The site this antibody must grip poses a mixed chemical problem. Much of it is positively charged, with lysines and arginines lining its helices, and this invites acidic side chains. Between them lies a greasy patch that needs shape and hydrophobic cover, and a few acidic residues sit at one edge. A good binder has to serve all three surfaces at once.

The target is the TFIIS N-terminal domain-containing protein from Phytophthora kernoviae. All structures and binding effects described here come from computation; none has been measured.

Target sequence: MTTVLDDLRAAKSNESYAKIIKILKRLNKMDVMLTDLRSTSIGKAVNKLRKHDDTEIKALSAKLKEKWTSLMDKKDTHSCDAYVQSKS

Starting antibody, heavy and light variable domains: VH: EVQLVESGAEVKKPGSSVKVSCMASGGFNRYLAWSWVRQAPGQGLEWMGGIIPGFGEANYAQKFQGRVTITADASTSTVYMELSSLRSEDTAVYYCARDPLESLILLGFTGLGVWGQGTTVTVSS VL: QSALTQPASLSGSPGQSITISCSGSSSDVEDIDDVSWYQQHPGKAPKLIIYDDDDRPSGVSDRLSGSKSGTTASLTISGLQAEDEADYYCSSEYDRNTMVFGGGTKLTVL

Backbone model:
């Protein structure tokens, strides 16, 4: 993950749209875990690309944001019925 | 809309500890960052520390390292801050705050979108 | 440790635009991609008005905008109104898992 983030930062700095697209497609094929998102700034980097001028970069980054956000949709508070009843 | 409800005002003596609670109503996402921020009378905002409940580890500003403990209890939708070895300089309003839902993907301390009403802690002899 | 510098006070007239600056050391400012801005009226909790450099939360007026230029972040308020009179704080990621506030700017609308 750290190497992919470095590659993305370099491609953004160089304004290389083709490299950015290649990296976003690579990220979409990877089995990215919550720990990868927590330990790196890859989520921040992708989130900022949603405002990019290139329509394909915008679309790919928005799709990644939606995909990764779904990993975080677990609800613990009102779904604690089993936990609350079994724990004091 | 989510509301953060903090525990009531406290008057403490120097050398004691205070523990402030912050309960989220309307839902609790364990992947949003929670922060504690204080403001002394007439002063600016001061970030004390924070926690992302799903990862369990708290992070603290260097100034408070060793005196502050931040914890979260997902089963009760509550985050806690305990400050020990209180001094008169610790007299302040203590706010809990949470990152906005829009920042979920960021998994960090990016912006404090929802704030509690503040808890006044007064340290006097 | 005040890692972020803001002007202590600013003033403007109704209808004008004003800009509040937020500057730090080079390493702190390099991470200003996480810059957020807060508005605080007297006796009230702060309110998030800008996060992630230039994003507005739902319900925040489009008269308020954030930007970054070089090593300085900026909050611009256009069409200044009396209710914009408040204290304004910037914040930035200090380390990956910590943050800091600027010293605050008192905005007066004359």
């Amino acid at each position: 993950m750290t190497t992919v983030l470095d590659d993305l930062r370099a491609a953004k700095s160089n304004e290389s749209y083709a490299k950015i697209i290649k990296i976003l497609k690579r990220l979409n094929k990877m089995d990215v875990m919550l720990t990868d998102l927590r330990s790196t700034s890859i989520g921040k980097a992708v989130n900022k690309l949603r405002k990019h001028d290139d329509t394909e970069i915008k679309a790919l980054s928005a799709k990644l944001k939606e995909k990764w956000t779904s990993l975080m949709d677990k609800k613990d508070t009102h779904s604690c019925d089993a936990y609350v009843q079994s724990k004091s | 809309e989510v509301q953060l409800v903090e525990s009531g005002a406290e008057v403490k003596k120097p050398g004691s500890s205070v523990k402030v609670s912050c309960m989220a109503s309307g839902g609790f996402n364990r992947y949003l960052a929670w922060s504690w921020v204080r403001q002394a009378p007439g002063q600016g905002l001061e970030w004390m520390g924070g926690i992302i409940p799903g990862f369990g580890e708290a992070n603290y500003a260097q100034k408070f390292q060793g005196r502050v403990t931040i914890t979260a209890d997902a089963s009760t939708s509550t985050v806690y801050m305990e400050l020990s070895s209180l001094r008169s300089e610790d007299t302040a309003v203590y706010y809990c705050a949470r990152d906005p839902l829009e920042s979920l993907i960021l998994l960090g301390f990016t912006g404090l979108g929802v704030w509690g009403q503040g808890t006044t802690v007064t340290v006097s002899s | 440790q005040s890692a972020l510098t803001q002007p202590a006070s600013l003033s403007g007239s109704p209808g004008q635009s004003i800009t509040i600056s937020c500057s730090g050391s080079s390493s702190d400012v390099e991470d200003i991609d996480d810059v957020s801005w807060y508005q605080q009226h007297p006796g009230k909790a702060p309110k998030l008005i800008i996060y992630d450099d230039d994003d507005r939360p739902s319900g925040v007026s489009d008269r308020l905008s954030g930007s970054k230029s070089g090593t300085t972040a900026s909050l611009t308020i256009s069409g200044l109104q009396a209710e914009d009179e408040a204290d304004y704080y910037c914040s930035s990621e200090y380390d990956r898992n910590t943050m800091v506030f600027g010293g605050g700017t008192k905005l007066t609308v004359l």

Residues are numbered sequentially along each chain. In the starting model, the light chain supplies the acids: D33, D34, D52, D53, D54, D55 and E93 pair variously with target K44, K48 and K51. The heavy chain supplies most of the hydrophobic cover. Its Y31, F55, L104 and L107 lie against target L34, L37, R38 and M72, while I105 reaches K65 and W68. Each mutant below is compared with the parent sequence, meaning the best design so far.

## Mutant 1: heavy Y31Q, L104W and T110H

This triple replacement is predicted to be damaging, and the parent sequence stays as it was. In the parent, heavy Y31 covers target L34 and M72, L104 also rests on M72, and T110 only grazes K44. The mutant's modelled pose is too uncertain to read new contacts from. Exchanging an aromatic ring for polar Q beside two hydrophobic residues may contribute, but the three changes cannot be separated.

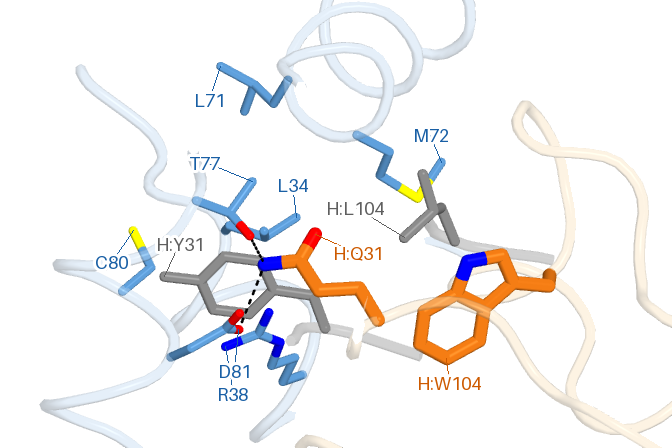
Heavy Y31Q and L104W near target L34 and M72, with the old side chains in gray, the new ones in orange and the target's residues in blue. Each close-up shows one of several predicted models, with close polar atoms joined by dashes; only those that persist from model to model count as bonds in the text.

## Mutant 2: light R96S

Light R96S is predicted to be neutral, and it is not carried forward. R96, in the third light-chain loop, makes only slight contact with target S39 and T40 in this parent, and S96 makes no lasting contact. Little is lost at the position itself, which may be why the effect is so small. The pose also shifts, and heavy I52, heavy F55 and light D33 each give up a contact.

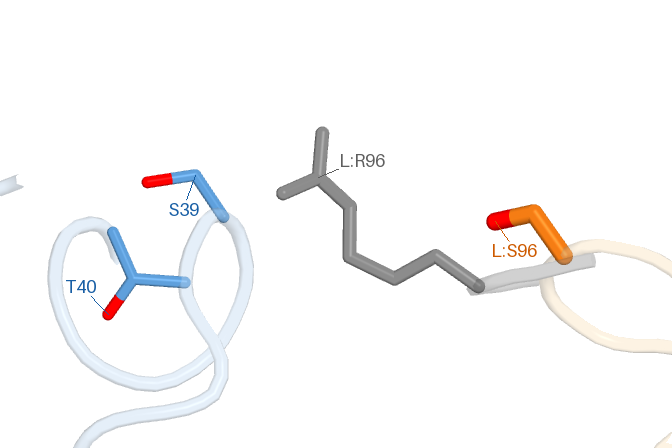
Light R96S beside target S39 and T40.

## Mutant 3: heavy Y31F

Scoring level with the parent sequence, heavy Y31F is predicted to be tolerated but is not adopted. F31 keeps the contacts of Y31 with target L34 and M72, while nearby F55 loses its hold on L34. The replacement removes a hydroxyl and keeps the ring, so the ring probably does most of the work here.

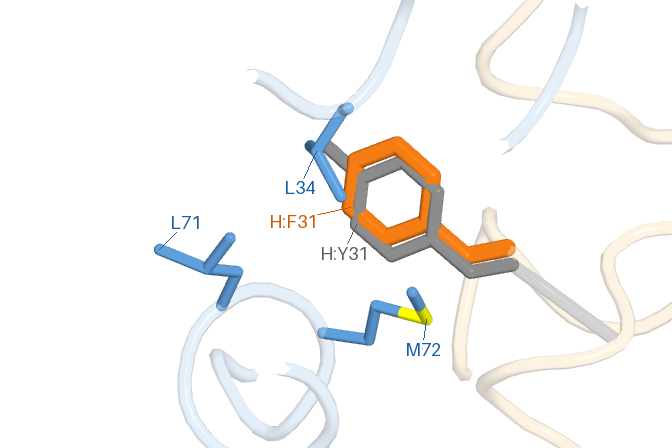
Heavy Y31F against target L34 and M72.

## Mutant 4: heavy I105F

Heavy I105F is predicted to be beneficial and becomes part of the parent sequence. In the third heavy-chain loop, I105 touches target K65 and W68. F105 covers those two and also G43, N47 and T69. As the only replacement, it can take the credit: a larger, flat aromatic side chain plausibly fills this surface better. The pose shifts, and light D33 loses its packing on K48, apparently a price worth paying.

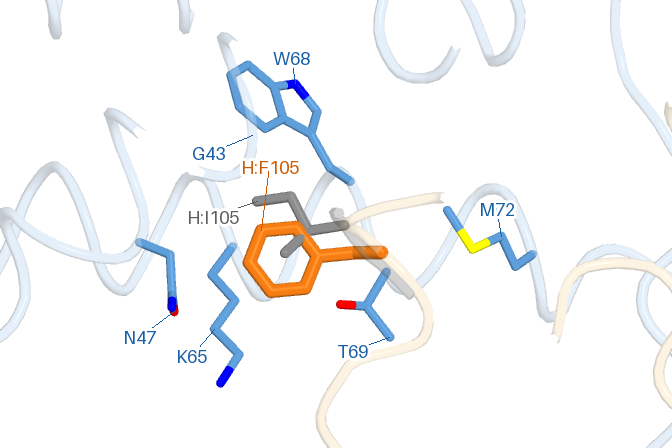
Heavy I105F among target G43, N47, K65, W68 and T69.

## Mutant 5: heavy N29F with light E93D

This pair scores above the parent sequence in predicted binding, and both replacements are carried forward. Heavy N29 scarcely meets target M72, whereas the backbone of F29 hydrogen-bonds to D76. Neighboring F28 now packs on D73. On the light chain, D93 keeps the salt bridge that E93 made with K44, and D52 gains bridges to R50 and K51. The added contacts fit the gain, but which replacement drives it remains open.

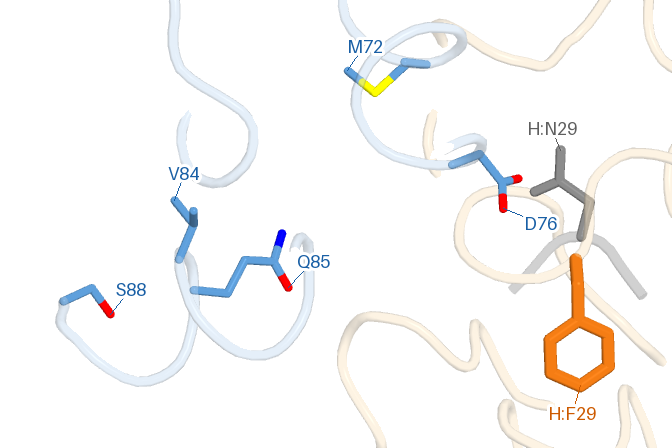
Heavy N29F near target M72 and D76.

## Mutant 6: heavy L107F

Heavy L107F is predicted to be deleterious, so L107 remains. Both side chains pack on target L34, L37, R38 and M72, and both backbones hydrogen-bond to R38. The pose shifts, yet the contacts do not explain the loss. A bigger hydrophobic group is evidently not favored everywhere, even on a greasy patch.

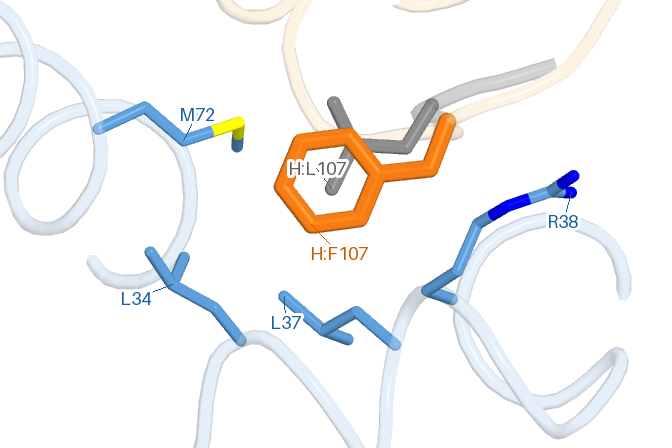
Heavy L107F over target L34, L37, R38 and M72.

## Mutant 7: heavy F28N and F29R with light D54K

Here the prediction is strongly damaging, and the parent sequence is kept. F28 loses its packing on target D73 and D76. The backbone bond from F29 to D76 gives way to one from the R29 side chain to the backbone of M72. Light D54 had a salt bridge with K51; K54 has no steady contact. Placing a positive charge where the target is already positive is a likely part of the harm, though the three effects are not isolated.

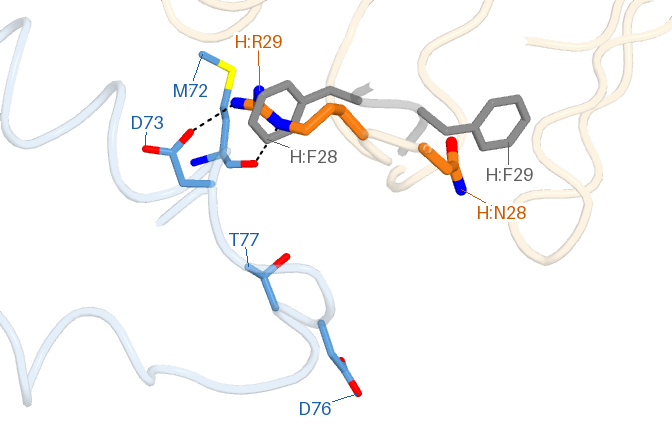
Heavy F28N and F29R near target M72, D73 and D76.

## Mutant 8: light R96G

Light R96G scores below the parent sequence in predicted binding and is set aside. By now the R96 side chain hydrogen-bonds to the backbone of target L37, R38 and T40 and packs on S41 and K44, despite sitting close to the like charge of R38. G96 has no side chain to do any of this, which probably accounts for the loss. The contrast with the neutral R96S is instructive: that mutant was made when R96 hardly engaged the target.

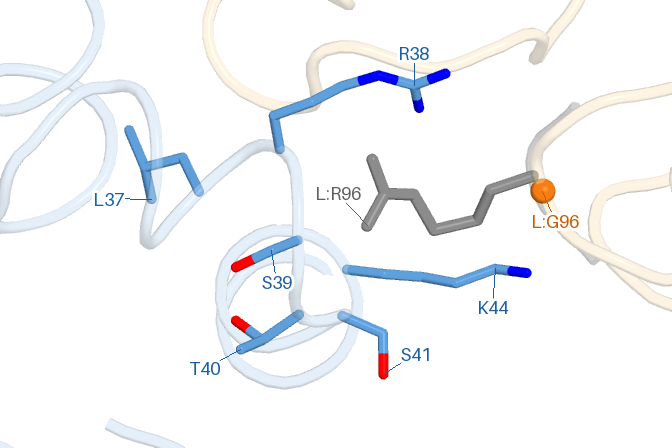
Light R96G beside target L37, R38, T40, S41 and K44.

## Mutant 9: heavy R30K with light D54T and N97G

Together these replacements are predicted to be severely deleterious, and none is kept. The backbone of heavy R30 hydrogen-bonds to target D76; K30 only brushes it. Light D54 trades its salt bridge with K51 for an uncharged hydrogen bond, while G97 loses the bond that N97 made to R38. Weaker polar pairing is a reasonable explanation, shared among three positions.

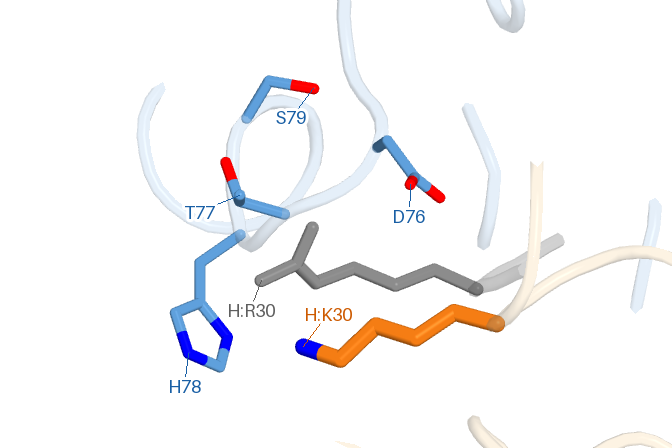
Heavy R30K near target D76.

## Mutant 10: heavy L107F, T110D and G113D

This combination is predicted to be highly damaging, and the parent sequence is unchanged. L107 covers target L34, L37, R38 and M72, whereas T110 and G113 have no steady contact. The mutant's pose is not reliable enough to say what the new side chains do. L107F is already unfavorable alone; the larger fall here suggests that the added acids do not help, even near a lysine-rich surface.

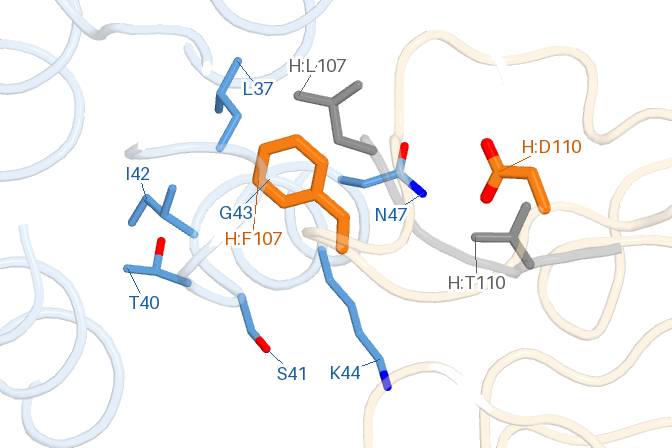
Heavy L107F and T110D laid onto the earlier design's pose, near target L37, G43, K44 and N47.

## Mutant 11: heavy F105L with light D93E

The pair is predicted to be disadvantageous, and F105 and D93 stay. L105 touches only target T69 and M72, giving up the contacts of F105 with G43, N47, K65 and W68. E93 retains the salt bridge with K44. Losing the broad aromatic contact is the likelier cause, although the pose also shifts and the pairing prevents a firm assignment.

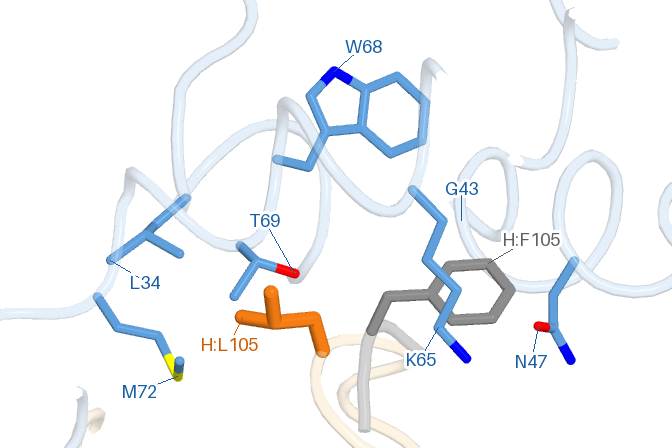
Heavy F105L among target G43, N47, K65, W68, T69 and M72.

## Mutant 12: heavy Y31F, S103L and L104R

This mutant is predicted to be advantageous, and all three replacements enter the parent sequence. F31 keeps the contacts of Y31 with target L34, M72 and K75 and adds D76. L103 lightly meets N47 and R50, where S103 had no steady contact. R104 still packs on T69 and M72 and gains a salt bridge with D73. That pairing of opposite charges is an attractive explanation, but the gain belongs to the trio. On the light chain, D34 loses packing on K44 and D55 a bridge to R50.

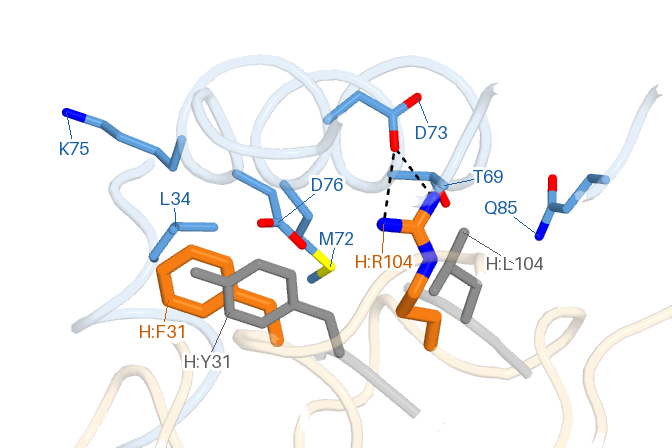
Heavy Y31F and L104R near target L34, M72, D73 and D76.

## Mutant 13: heavy F105I with light D93E

Predicted binding falls far below that of the parent sequence, so neither replacement is adopted. I105 keeps target G43, N47 and W68 but loses K65. E93 forms a salt bridge with K44, which D93 only grazes in this parent, and yet the mutant does much worse. The smaller, non-aromatic side chain at 105 probably matters, though light R96 also loses its packing on K44.

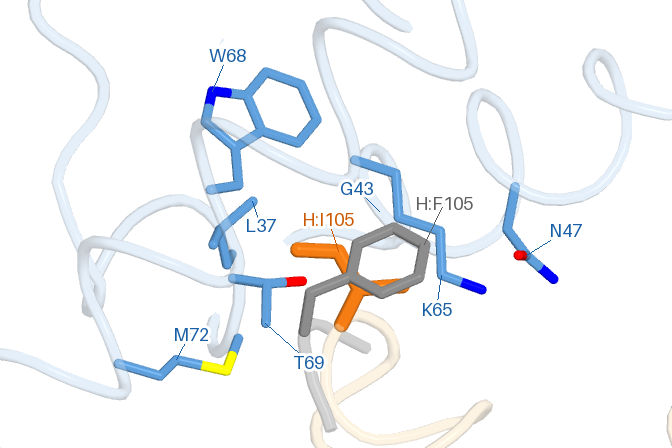
Heavy F105I beside target G43, N47, K65 and W68.

## Mutant 14: heavy R30S and P100G

The two replacements are predicted to be strongly deleterious, and the parent sequence stands. S30 packs on target D76 but lacks the backbone hydrogen bond made at R30. Neither P100 nor G100 touches the target steadily. Glycine is more flexible than proline, so a less settled loop may contribute; heavy E102 and L106 lose contacts with K65 and N47.

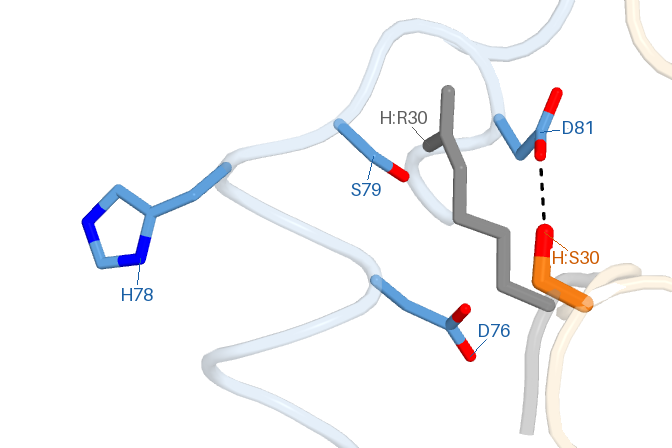
Heavy R30S near target D76.

## Mutant 15: heavy R30S and L32Y with light D95N

This trio is predicted to be damaging and is not carried forward. S30 loses the backbone bond to target D76, while positions 32 and 95 have no steady contact before or after. Elsewhere, heavy E102 loses its backbone bond to K65, and light D33 its salt bridge with K44. The lost polar contacts fit the result without showing which replacement is responsible.

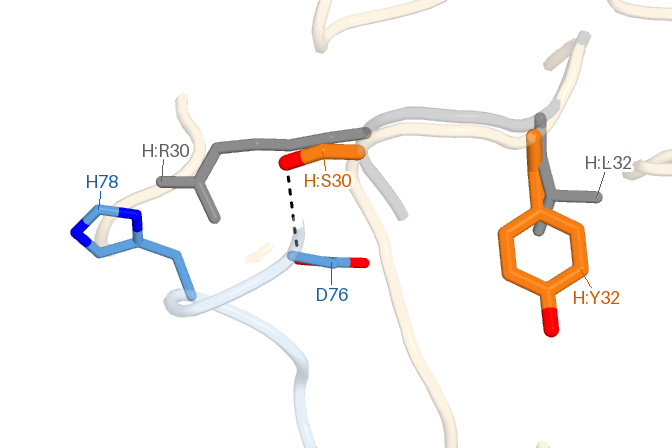
Heavy R30S and L32Y near target D76.

## The final design

The best design is the parent sequence left after mutant 12. It carries heavy N29F, Y31F, S103L, L104R and I105F with light E93D. Its predicted binding is far better than the starting antibody's, and its modelled interface deserves moderate confidence.

Final antibody, heavy and light variable domains: VH: EVQLVESGAEVKKPGSSVKVSCMASGGFFRFLAWSWVRQAPGQGLEWMGGIIPGFGEANYAQKFQGRVTITADASTSTVYMELSSLRSEDTAVYYCARDPLELRFLLGFTGLGVWGQGTTVTVSS VL: QSALTQPASLSGSPGQSITISCSGSSSDVEDIDDVSWYQQHPGKAPKLIIYDDDDRPSGVSDRLSGSKSGTTASLTISGLQAEDEADYYCSSDYDRNTMVFGGGTKLTVL

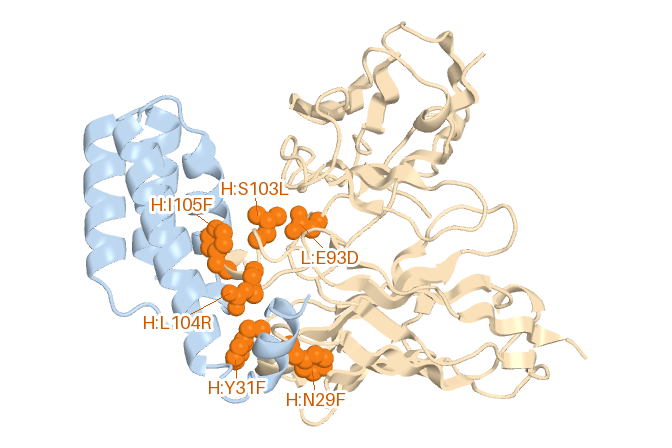
The whole final complex, with the target in pale blue, the binder in pale orange and the side chains that differ from the start as orange spheres.

## What this target wants from a binder

The predictions favor an aromatic side chain at heavy 105, facing target G43, N47, K65 and W68. I105F is beneficial alone, and both returns to a smaller aliphatic group do worse, albeit alongside D93E. Heavy 31 also suits an aromatic ring over L34 and M72: Y and F are equal in the one direct comparison, while Q appears only in a damaging group. At heavy 107, L is preferred to F for reasons the contacts do not reveal.

Along the acidic edge, F28, F29 and R30 on the heavy chain are worth preserving near D73 and D76. Every mutant that replaces R30 does worse, always with other changes present. R104 offers a plausible partner for D73, but its benefit is not isolated from Y31F and S103L.

The light chain should keep its acids facing K44, K48, R50 and K51. Replacing D54 with K or T accompanies large predicted losses, again in groups. At 93, D and E can both pair with K44, and no mutant settles the choice. R96 and N97 deserve care as polar anchors around R38, with R96 mattering more once it is engaged.

What to avoid, then, is positive charge facing the lysines, lost aromatic cover at heavy 105, and the assumption that extra bulk or extra acid always helps.